Scientist: The target is a DHHA1 domain-containing protein from a Bacteroidales bacterium.

Target sequence: MGMALNERMTVLSELRTAYISLTKKDLTDFNHVKGDTEGFVNLPLSIKGINFSVLFIEKDNFVKLSFRSRGRFPVNEFASKYFAGGGHRNASGGESYDTLENTIKYFLKVLEENADRLKNVF

Starting binder: SLMRDAAERRFGLTSNILDDLDKGKKIDPQSENVPFPLPPDATPAEIRKAAESARAFAKRLLAFLAAQ

Predicted structure:
């Protein structure tokens, strides 16, 4: 039994960051359609003070990541450096060949390495 | 829940954007009240399309969360 969808968002206010993690079961329960990724990844940007949003989607053998930002934090550089990804300055993607749990742990570690940029960049 | 609260705020912000556009008001694509990334030169049509999509998703998510 997994967590309800209500419990899948985490907010890190001090880092102006929020993330959503979705298991394969979460996607099935939501009756996921193409394009829902855009909805989920942008959702945390509706929270006052949040400038960086990450969506983790569990796949069979890897985790797909989507990144969105407001302002000057370059998510394409973050995705390229840490998650074998890339894209546009405010909208990027990546992947992780690990479990969802380990992917999130790694993300939190590298997020802290960027704390000054996240706290001080609008 | 945090998810529900975010979805409610998103529905409100996008509804306000669409109301403003209907009234002919200018929207700053870089405003904190625009809850998705847009280029600084986004047109009113591009802003409307993004806001409509965001509001529709927020509404569907709220309906799902209410049914759980």
């Amino acid at each position: 039994m997994g967590m309800a969808l209500n419990e899948r968002m985490t907010v890190l206010s001090e880092l102006r960051t929020a993330y959503i993690s979705l298991t394969k079961k979460d996607l099935t329960d939501f009756n996921h359609v193409k394009g829902d990724t855009e909805g989920f990844v942008n959702l945390p940007l509706s929270i006052k003070g949040i400038n960086f949003s990450v969506l983790f989607i569990e796949k069979d053998n890897f985790v797909k990541l989507s990144f969105r930002s407001r302002g000057r934090f370059p998510v394409n550089e973050f995705a390229s450096k840490y998650f074998a990804g890339g894209g546009h300055r405010n909208a990027s993607g990546g992947e992780s060949y690990d479990t969802l749990e380990n992917t999130i742990k790694y993300f939190l570690k590298v997020l802290e390495e960027n704390a000054d940029r996240l706290k001080n960049v609008f | 829940s945090l998810m529900r609260d975010a979805a409610e705020r998103r529905f409100g912000l996008t509804s306000n954007i669409l109301d403003d556009l209907d009234k002919g008001k200018k929207i700053d694509p870089q405003s904190e009240n625009v809850p998705f990334p847009l280029p600084p030169d986004a047109t009113p049509a591009e802003i409307r399309k993004a806001a409509e999509s965001a509001r529709a998703f927020a509404k569907r998510l709220l309906a799902f969360l209410a049914a759980q």

Colleague: All the structures and outcomes we discuss are computed predictions, with no measurements behind them.

Scientist: In the first round, are A6I, A7N, L65N and Q68E together likely to strengthen binding?

Colleague: No, they probably weaken it greatly. In the starting binder, A6 nestles against the target's M9, L43 and I47, while A7 grazes L43. L65 lies against the target's L5 and N6, and Q68 hydrogen-bonds to N6. The variant has no reliable pose, so its contacts are unknown. Isoleucine might crowd a space suited to alanine, but that is a guess. The start remains the working design.

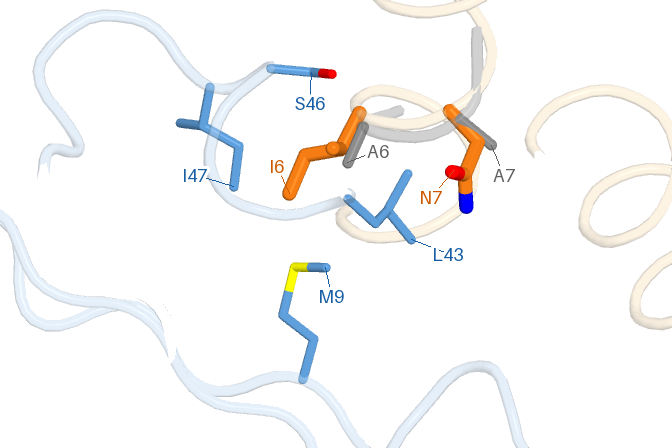
Binder substitutions A6I and A7N, overlaid on the earlier pose near target M9, L43, S46 and I47, with old side chains gray, new ones orange and target residues blue. Only one of the repeated predictions is pictured each time, with dashes for its possible hydrogen bonds; the text follows the consensus of the predictions, so the two can differ.

Scientist: Is predicted binding enhanced by R10F?

Colleague: Yes, enhanced. Arginine in the binder's first helix hydrogen-bonds to the target's S46 and the backbone of N42. Phenylalanine gives up those bonds but still rests on N42, L43 and S46, and the backbone of binder A6 gains a bond to S46. A ring probably covers this partly greasy helix surface better than a flexible, charged chain. R10F enters the working design.

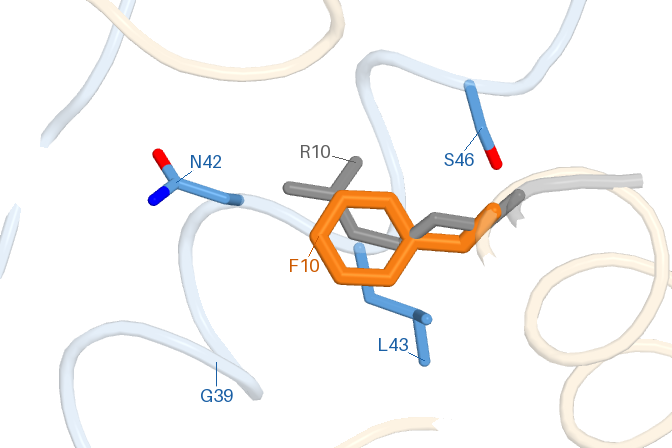
Binder R10F beside target G39, N42, L43 and S46.

Scientist: Would Q30D with A54M be a step backward?

Colleague: No, a predicted step forward. Neither original residue has a steady contact with the target. The binder's new D30, in the loop, only brushes target R70, whereas M54, in the second helix, reaches target E38, G39 and N42. Methionine may fill space that alanine leaves empty, though the pairing prevents crediting it alone. Both are kept.

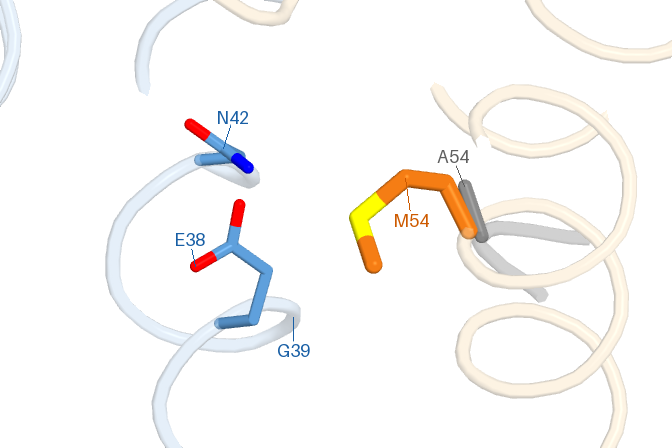
Binder A54M with target E38, G39 and N42.

Scientist: True or false: L2I with P35L makes this a weaker binder.

Colleague: True, it is predicted to become weaker. Locally, contact grows: I2 settles on the target's M9 and V11, which leucine hardly reaches, and L35 adds target R70 to proline's partners, L45 and S46. But binder V34 loses its backbone bond to R70 as E32 gains one, and binder F36 leaves target N42. Removing proline may rearrange the loop. Neither substitution stays.

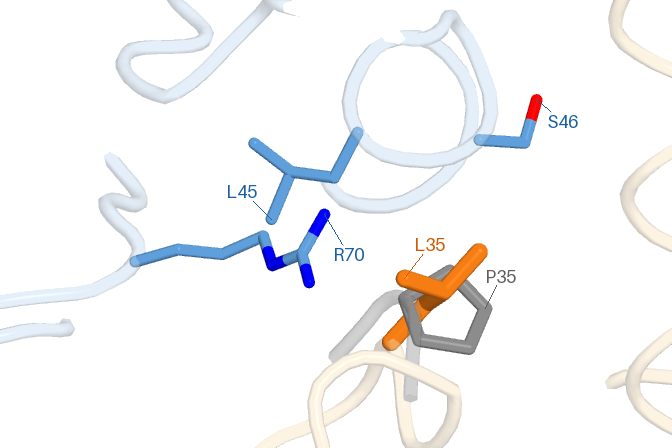
Binder P35L near target L45, S46 and R70.

Scientist: Is binding diminished with M3Q, R9D, F10G and F57L?

Colleague: Yes, sharply diminished in the prediction. Binder M3 spans the target's N6, R8, M9 and I20, while glutamine retains only M9. D9 loses arginine's bond to the backbone of target S46, and G10 has no side chain to cover N42 and L43. L57 keeps phenylalanine's partners, target F30, D36, G39 and F40. The first helix's reduced grip is the likeliest cause, and the working design stands.

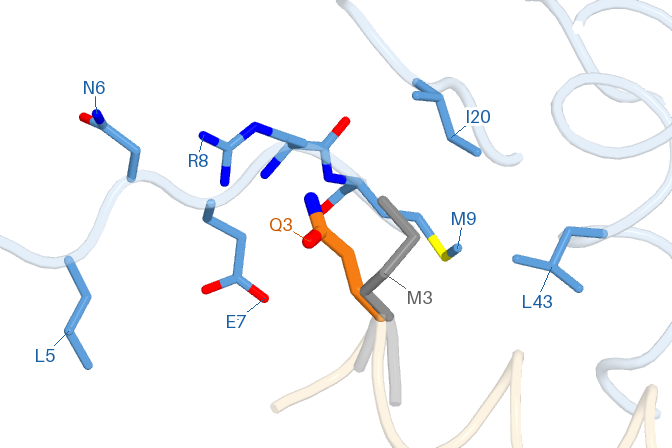
Binder M3Q among target L5, N6, E7, R8, M9, I20 and L43.

Scientist: Do M3V, S31E, M54Y and L65N do anything to binding at all?

Colleague: Yes, they are predicted to weaken it badly, and the binder shifts its pose. V3 abandons methionine's site for the target's L45, S46 and R70. E31 loses serine's faint touch on R70, and Y54 moves from target E38, G39 and N42 to F40. N65 leaves the region of target L5 to bond with the backbone of S46 and K48. These new contacts reflect a displaced binder, so they say little about individual substitutions. None is kept.

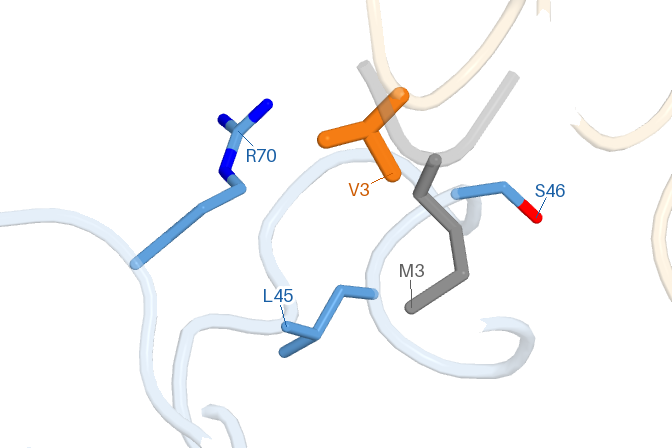
Binder M3V near target L45, S46 and R70, with the old binder overlaid on the new pose.

Scientist: Are R4K, F10V, M54R and L61N likely to strengthen binding?

Colleague: No, they probably weaken it. K4 loses a marginal contact with the target's N6. V10 holds only L43 of the ring's three partners, R54 just skims target N42, and N61 keeps target F40 but loses F30. Shrinking nonpolar side chains or making them polar seems to leave this surface less well covered. We retain the working design.

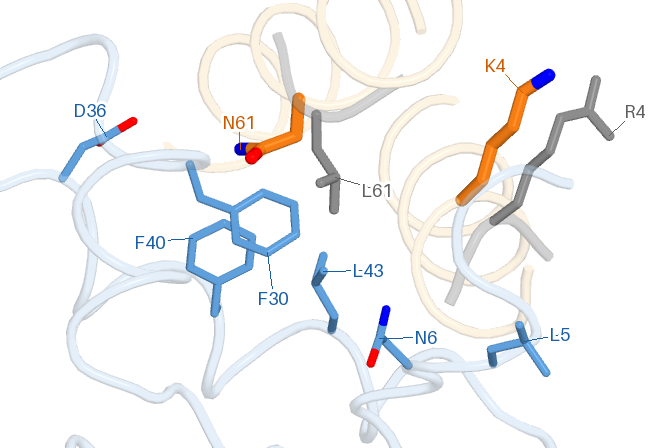
Binder L61N and R4K with target L5, N6, F30, D36, F40 and L43.

Scientist: Is binding enhanced by D30N, P37D, L61F and Q68E?

Colleague: No, it is predicted to fall. F61 does extend leucine's reach from the target's F30 and F40 to L5 and L43. However, N30 loses a light touch on target R70, D37 gives up proline's contact with target R68, and E68 loses glutamine's bond to the backbone of target G2. Those losses could mask a useful ring, or the ring could be too bulky. All four are dropped.

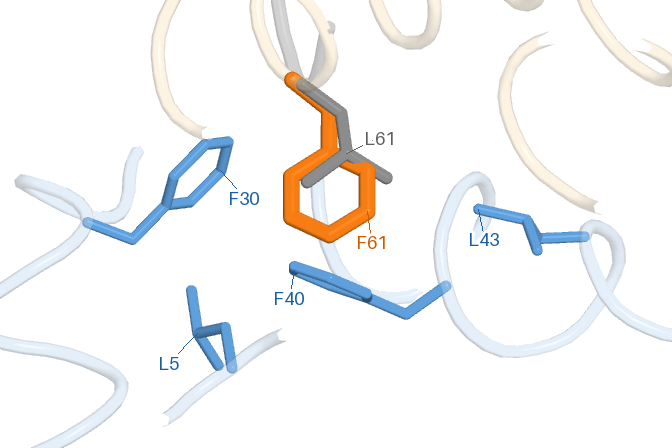
Binder L61F amid target L5, F30, F40 and L43.

Scientist: Would M54Q be a step backward?

Colleague: No, the prediction is more like standing still. Methionine's packing against the target's E38, G39 and N42 gives way to a hydrogen bond from glutamine to N42. The two are similar in length, and this fairly polar spot apparently accepts either interaction. M54 stays.

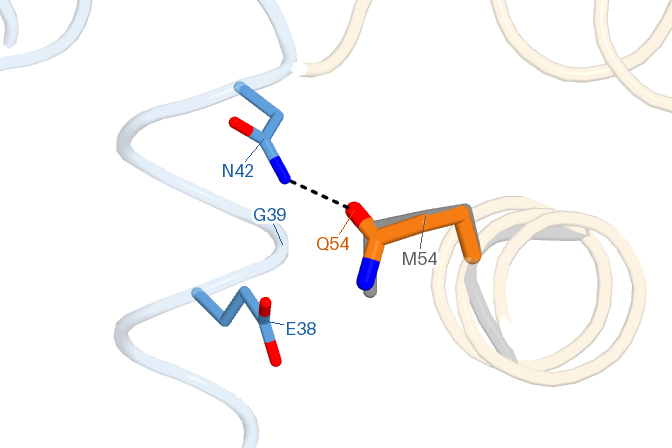
Binder M54Q beside target E38, G39 and N42.

Scientist: True or false: L13Q, A50K, S53R and F64Y make this a weaker binder.

Colleague: False, it is expected to become stronger. Binder positions 50 and 53 go from no steady contact to two salt bridges with the target's E38, pairing positive side chains with its negative charge. Y64 preserves the ring's contacts with target L5, D29 and F30, loses G2, and adds a hydrogen bond to the backbone of D29. Q13 rests on target S46 as leucine does. The new polar links plausibly account for the gain, though none is isolated. All four join the working design.

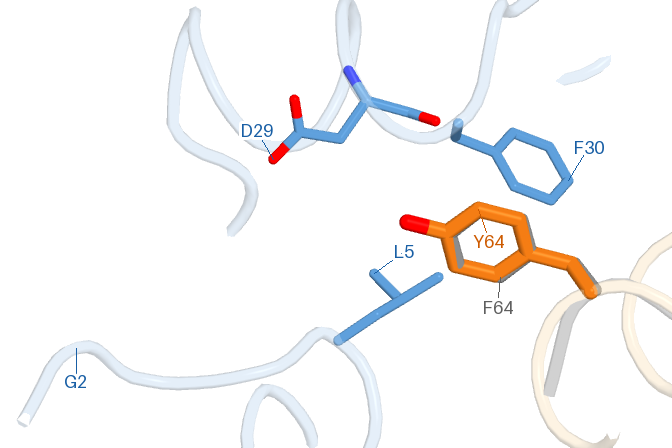
Binder F64Y with target G2, L5, D29 and F30.

Scientist: Is predicted binding diminished by L65Q?

Colleague: No, it is essentially undiminished. Near the end of the second helix, leucine leans on the target's L5 and N6, while glutamine hydrogen-bonds to N6. That looks like an even trade, so L65 remains.

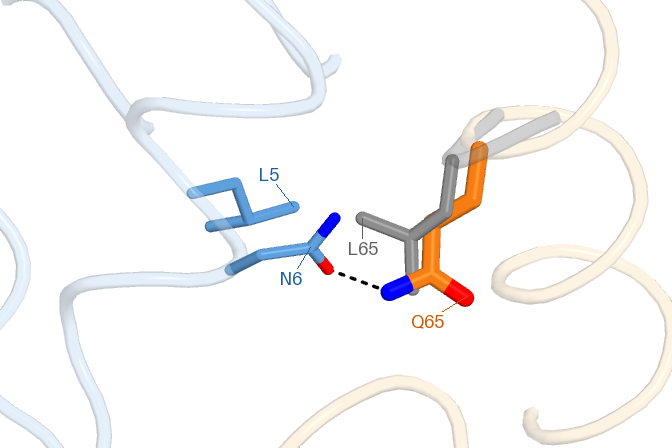
Binder L65Q next to target L5 and N6.

Scientist: Do R9K, Q13Y, E32I and F57M do anything to binding?

Colleague: Yes, the modelled binding is far weaker. K9 loses arginine's bond to the backbone of the target's S46, although Y13 still touches that residue. At binder position 32, a bond to the backbone of target G49 is replaced by one to R70. M57 gains target L43 but loses F30. Binder A6 also loses its bond to S46, so damage at both S46 and F30 may contribute. Nothing carries forward.

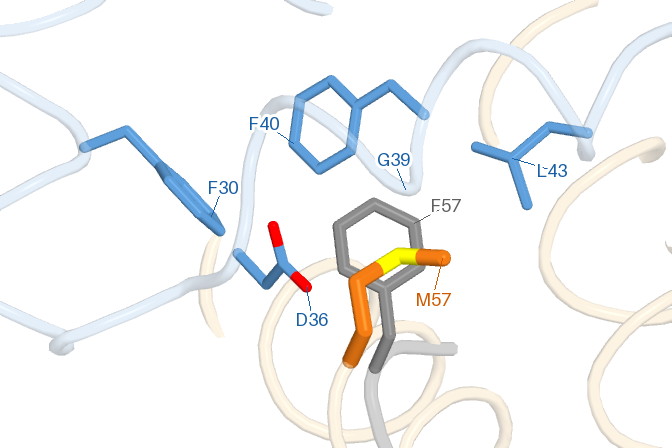
Binder F57M against target F30, D36, G39, F40 and L43.

Scientist: Is P35Y likely to strengthen binding?

Colleague: No, it probably weakens it severely. Tyrosine touches the same target residues as proline, L45 and S46, so its own contacts don't explain the drop. Elsewhere the binder's first helix readjusts: R9 gains contacts, but M3, A6 and Q13 each lose one. Proline restricts the backbone and may hold the loop in a shape that fits, which would also agree with the round containing P35L. P35 stays.

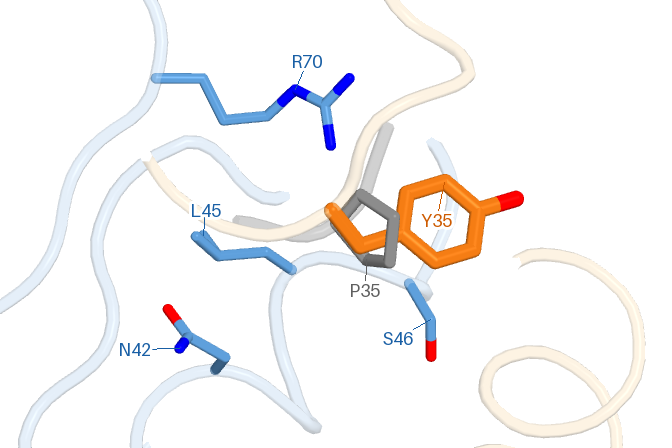
Binder P35Y near target N42, L45, S46 and R70.

Scientist: Is binding enhanced by R4A?

Colleague: No, it is predicted to be essentially unaltered. Arginine and alanine both only graze the target's N6, so the long, charged side chain seems to contribute little. The working design keeps R4.

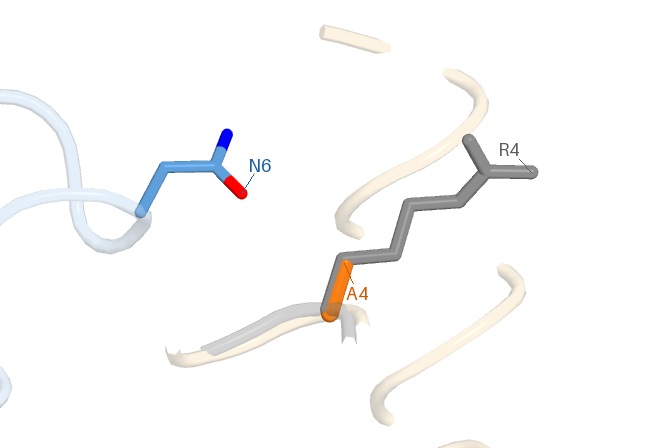
Binder R4A beside target N6.

Scientist: Would M3D, E32N, M54Y and L61Y be a step backward?

Colleague: Yes, predicted binding worsens greatly. D3 bonds to the backbone of the target's R8 and M9 but surrenders methionine's packing on L5, N6, M9 and I20. N32 loses the bond to target G49. Y54 adds bonds to target E38 and N42, yet binder K50 loses its salt bridge to E38. Y61 adds target L43 to F30 and F40. The extra hydrogen bonds apparently cannot offset the losses, and a charge in methionine's greasy niche may be costly. We keep none of them.

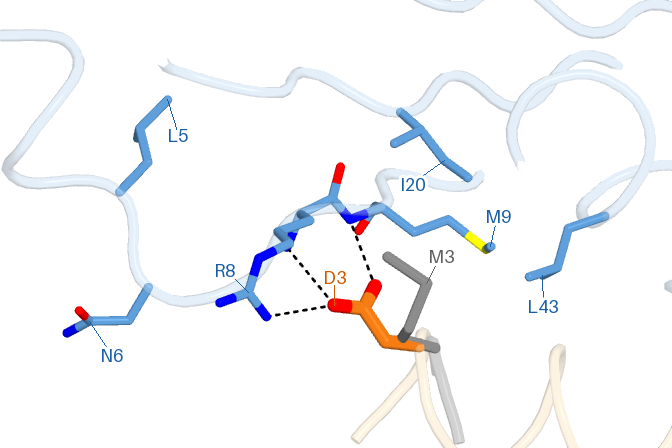
Binder M3D among target L5, N6, R8, M9, I20 and L43.

Scientist: True or false: R4Q, R9Y, V34W and R60L make this a weaker binder.

Colleague: True, much weaker by prediction. Q4 still just brushes the target's N6, and W34 preserves the backbone bond to target R70. But Y9 rests on target S46 without arginine's hydrogen bond, and L60 keeps target F30 while losing the salt bridge to D36. Binder P35 also comes away from target L45 and S46. Lost polar links and a disturbed loop are both plausible causes. The working design is unchanged.

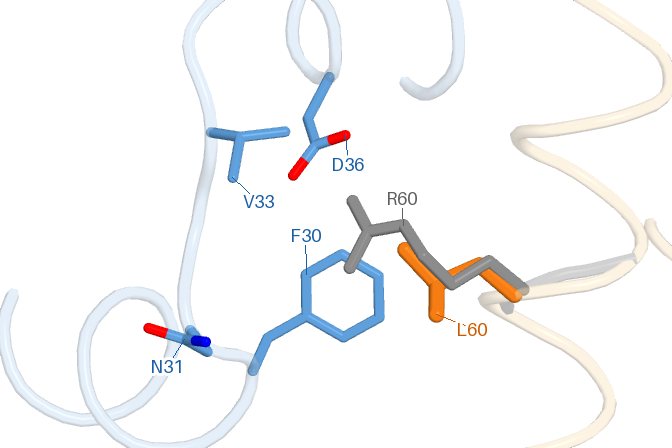
Binder R60L with target F30, N31, V33 and D36.

Scientist: Which design comes out best overall?

Colleague: The one carrying R10F, L13Q, Q30D, A50K, S53R, A54M and F64Y. It is predicted to bind far better than the start, with a confidently modelled interface.

Its sequence is: SLMRDAAERFFGQTSNILDDLDKGKKIDPDSENVPFPLPPDATPAEIRKKAERMRAFAKRLLAYLAAQ

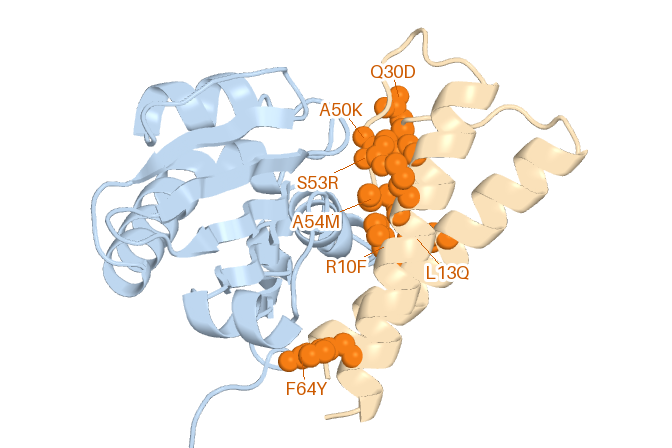
The final complex, with the target pale blue, the binder pale orange and side chains that differ from the start shown as orange spheres.

Scientist: So what does this target want from a binder?

Colleague: The predictions favor nonpolar packing supported by well-placed polar links. In the binder's first helix, that means a long methionine at 3 reaching target M9 and I20, a small alanine at 6, arginine at 9 bonding to target S46, and phenylalanine at 10 over target L43. In the loop, they favor proline at 35 and backbone bonds to target R70.

In the second helix, binder F57, L61 and Y64 surround target F30, while positive side chains at 50, 53 and 60 meet target E38 and D36. Binder positions 54 and 65 tolerate glutamine, and position 4 tolerates alanine.

The clearest thing to avoid is tyrosine in place of the binder's P35. Shortening the side chains at 3 and 10 or replacing the arginines at 9 and 60 also accompanies weaker predicted binding, though always alongside other substitutions, so those warnings are less certain.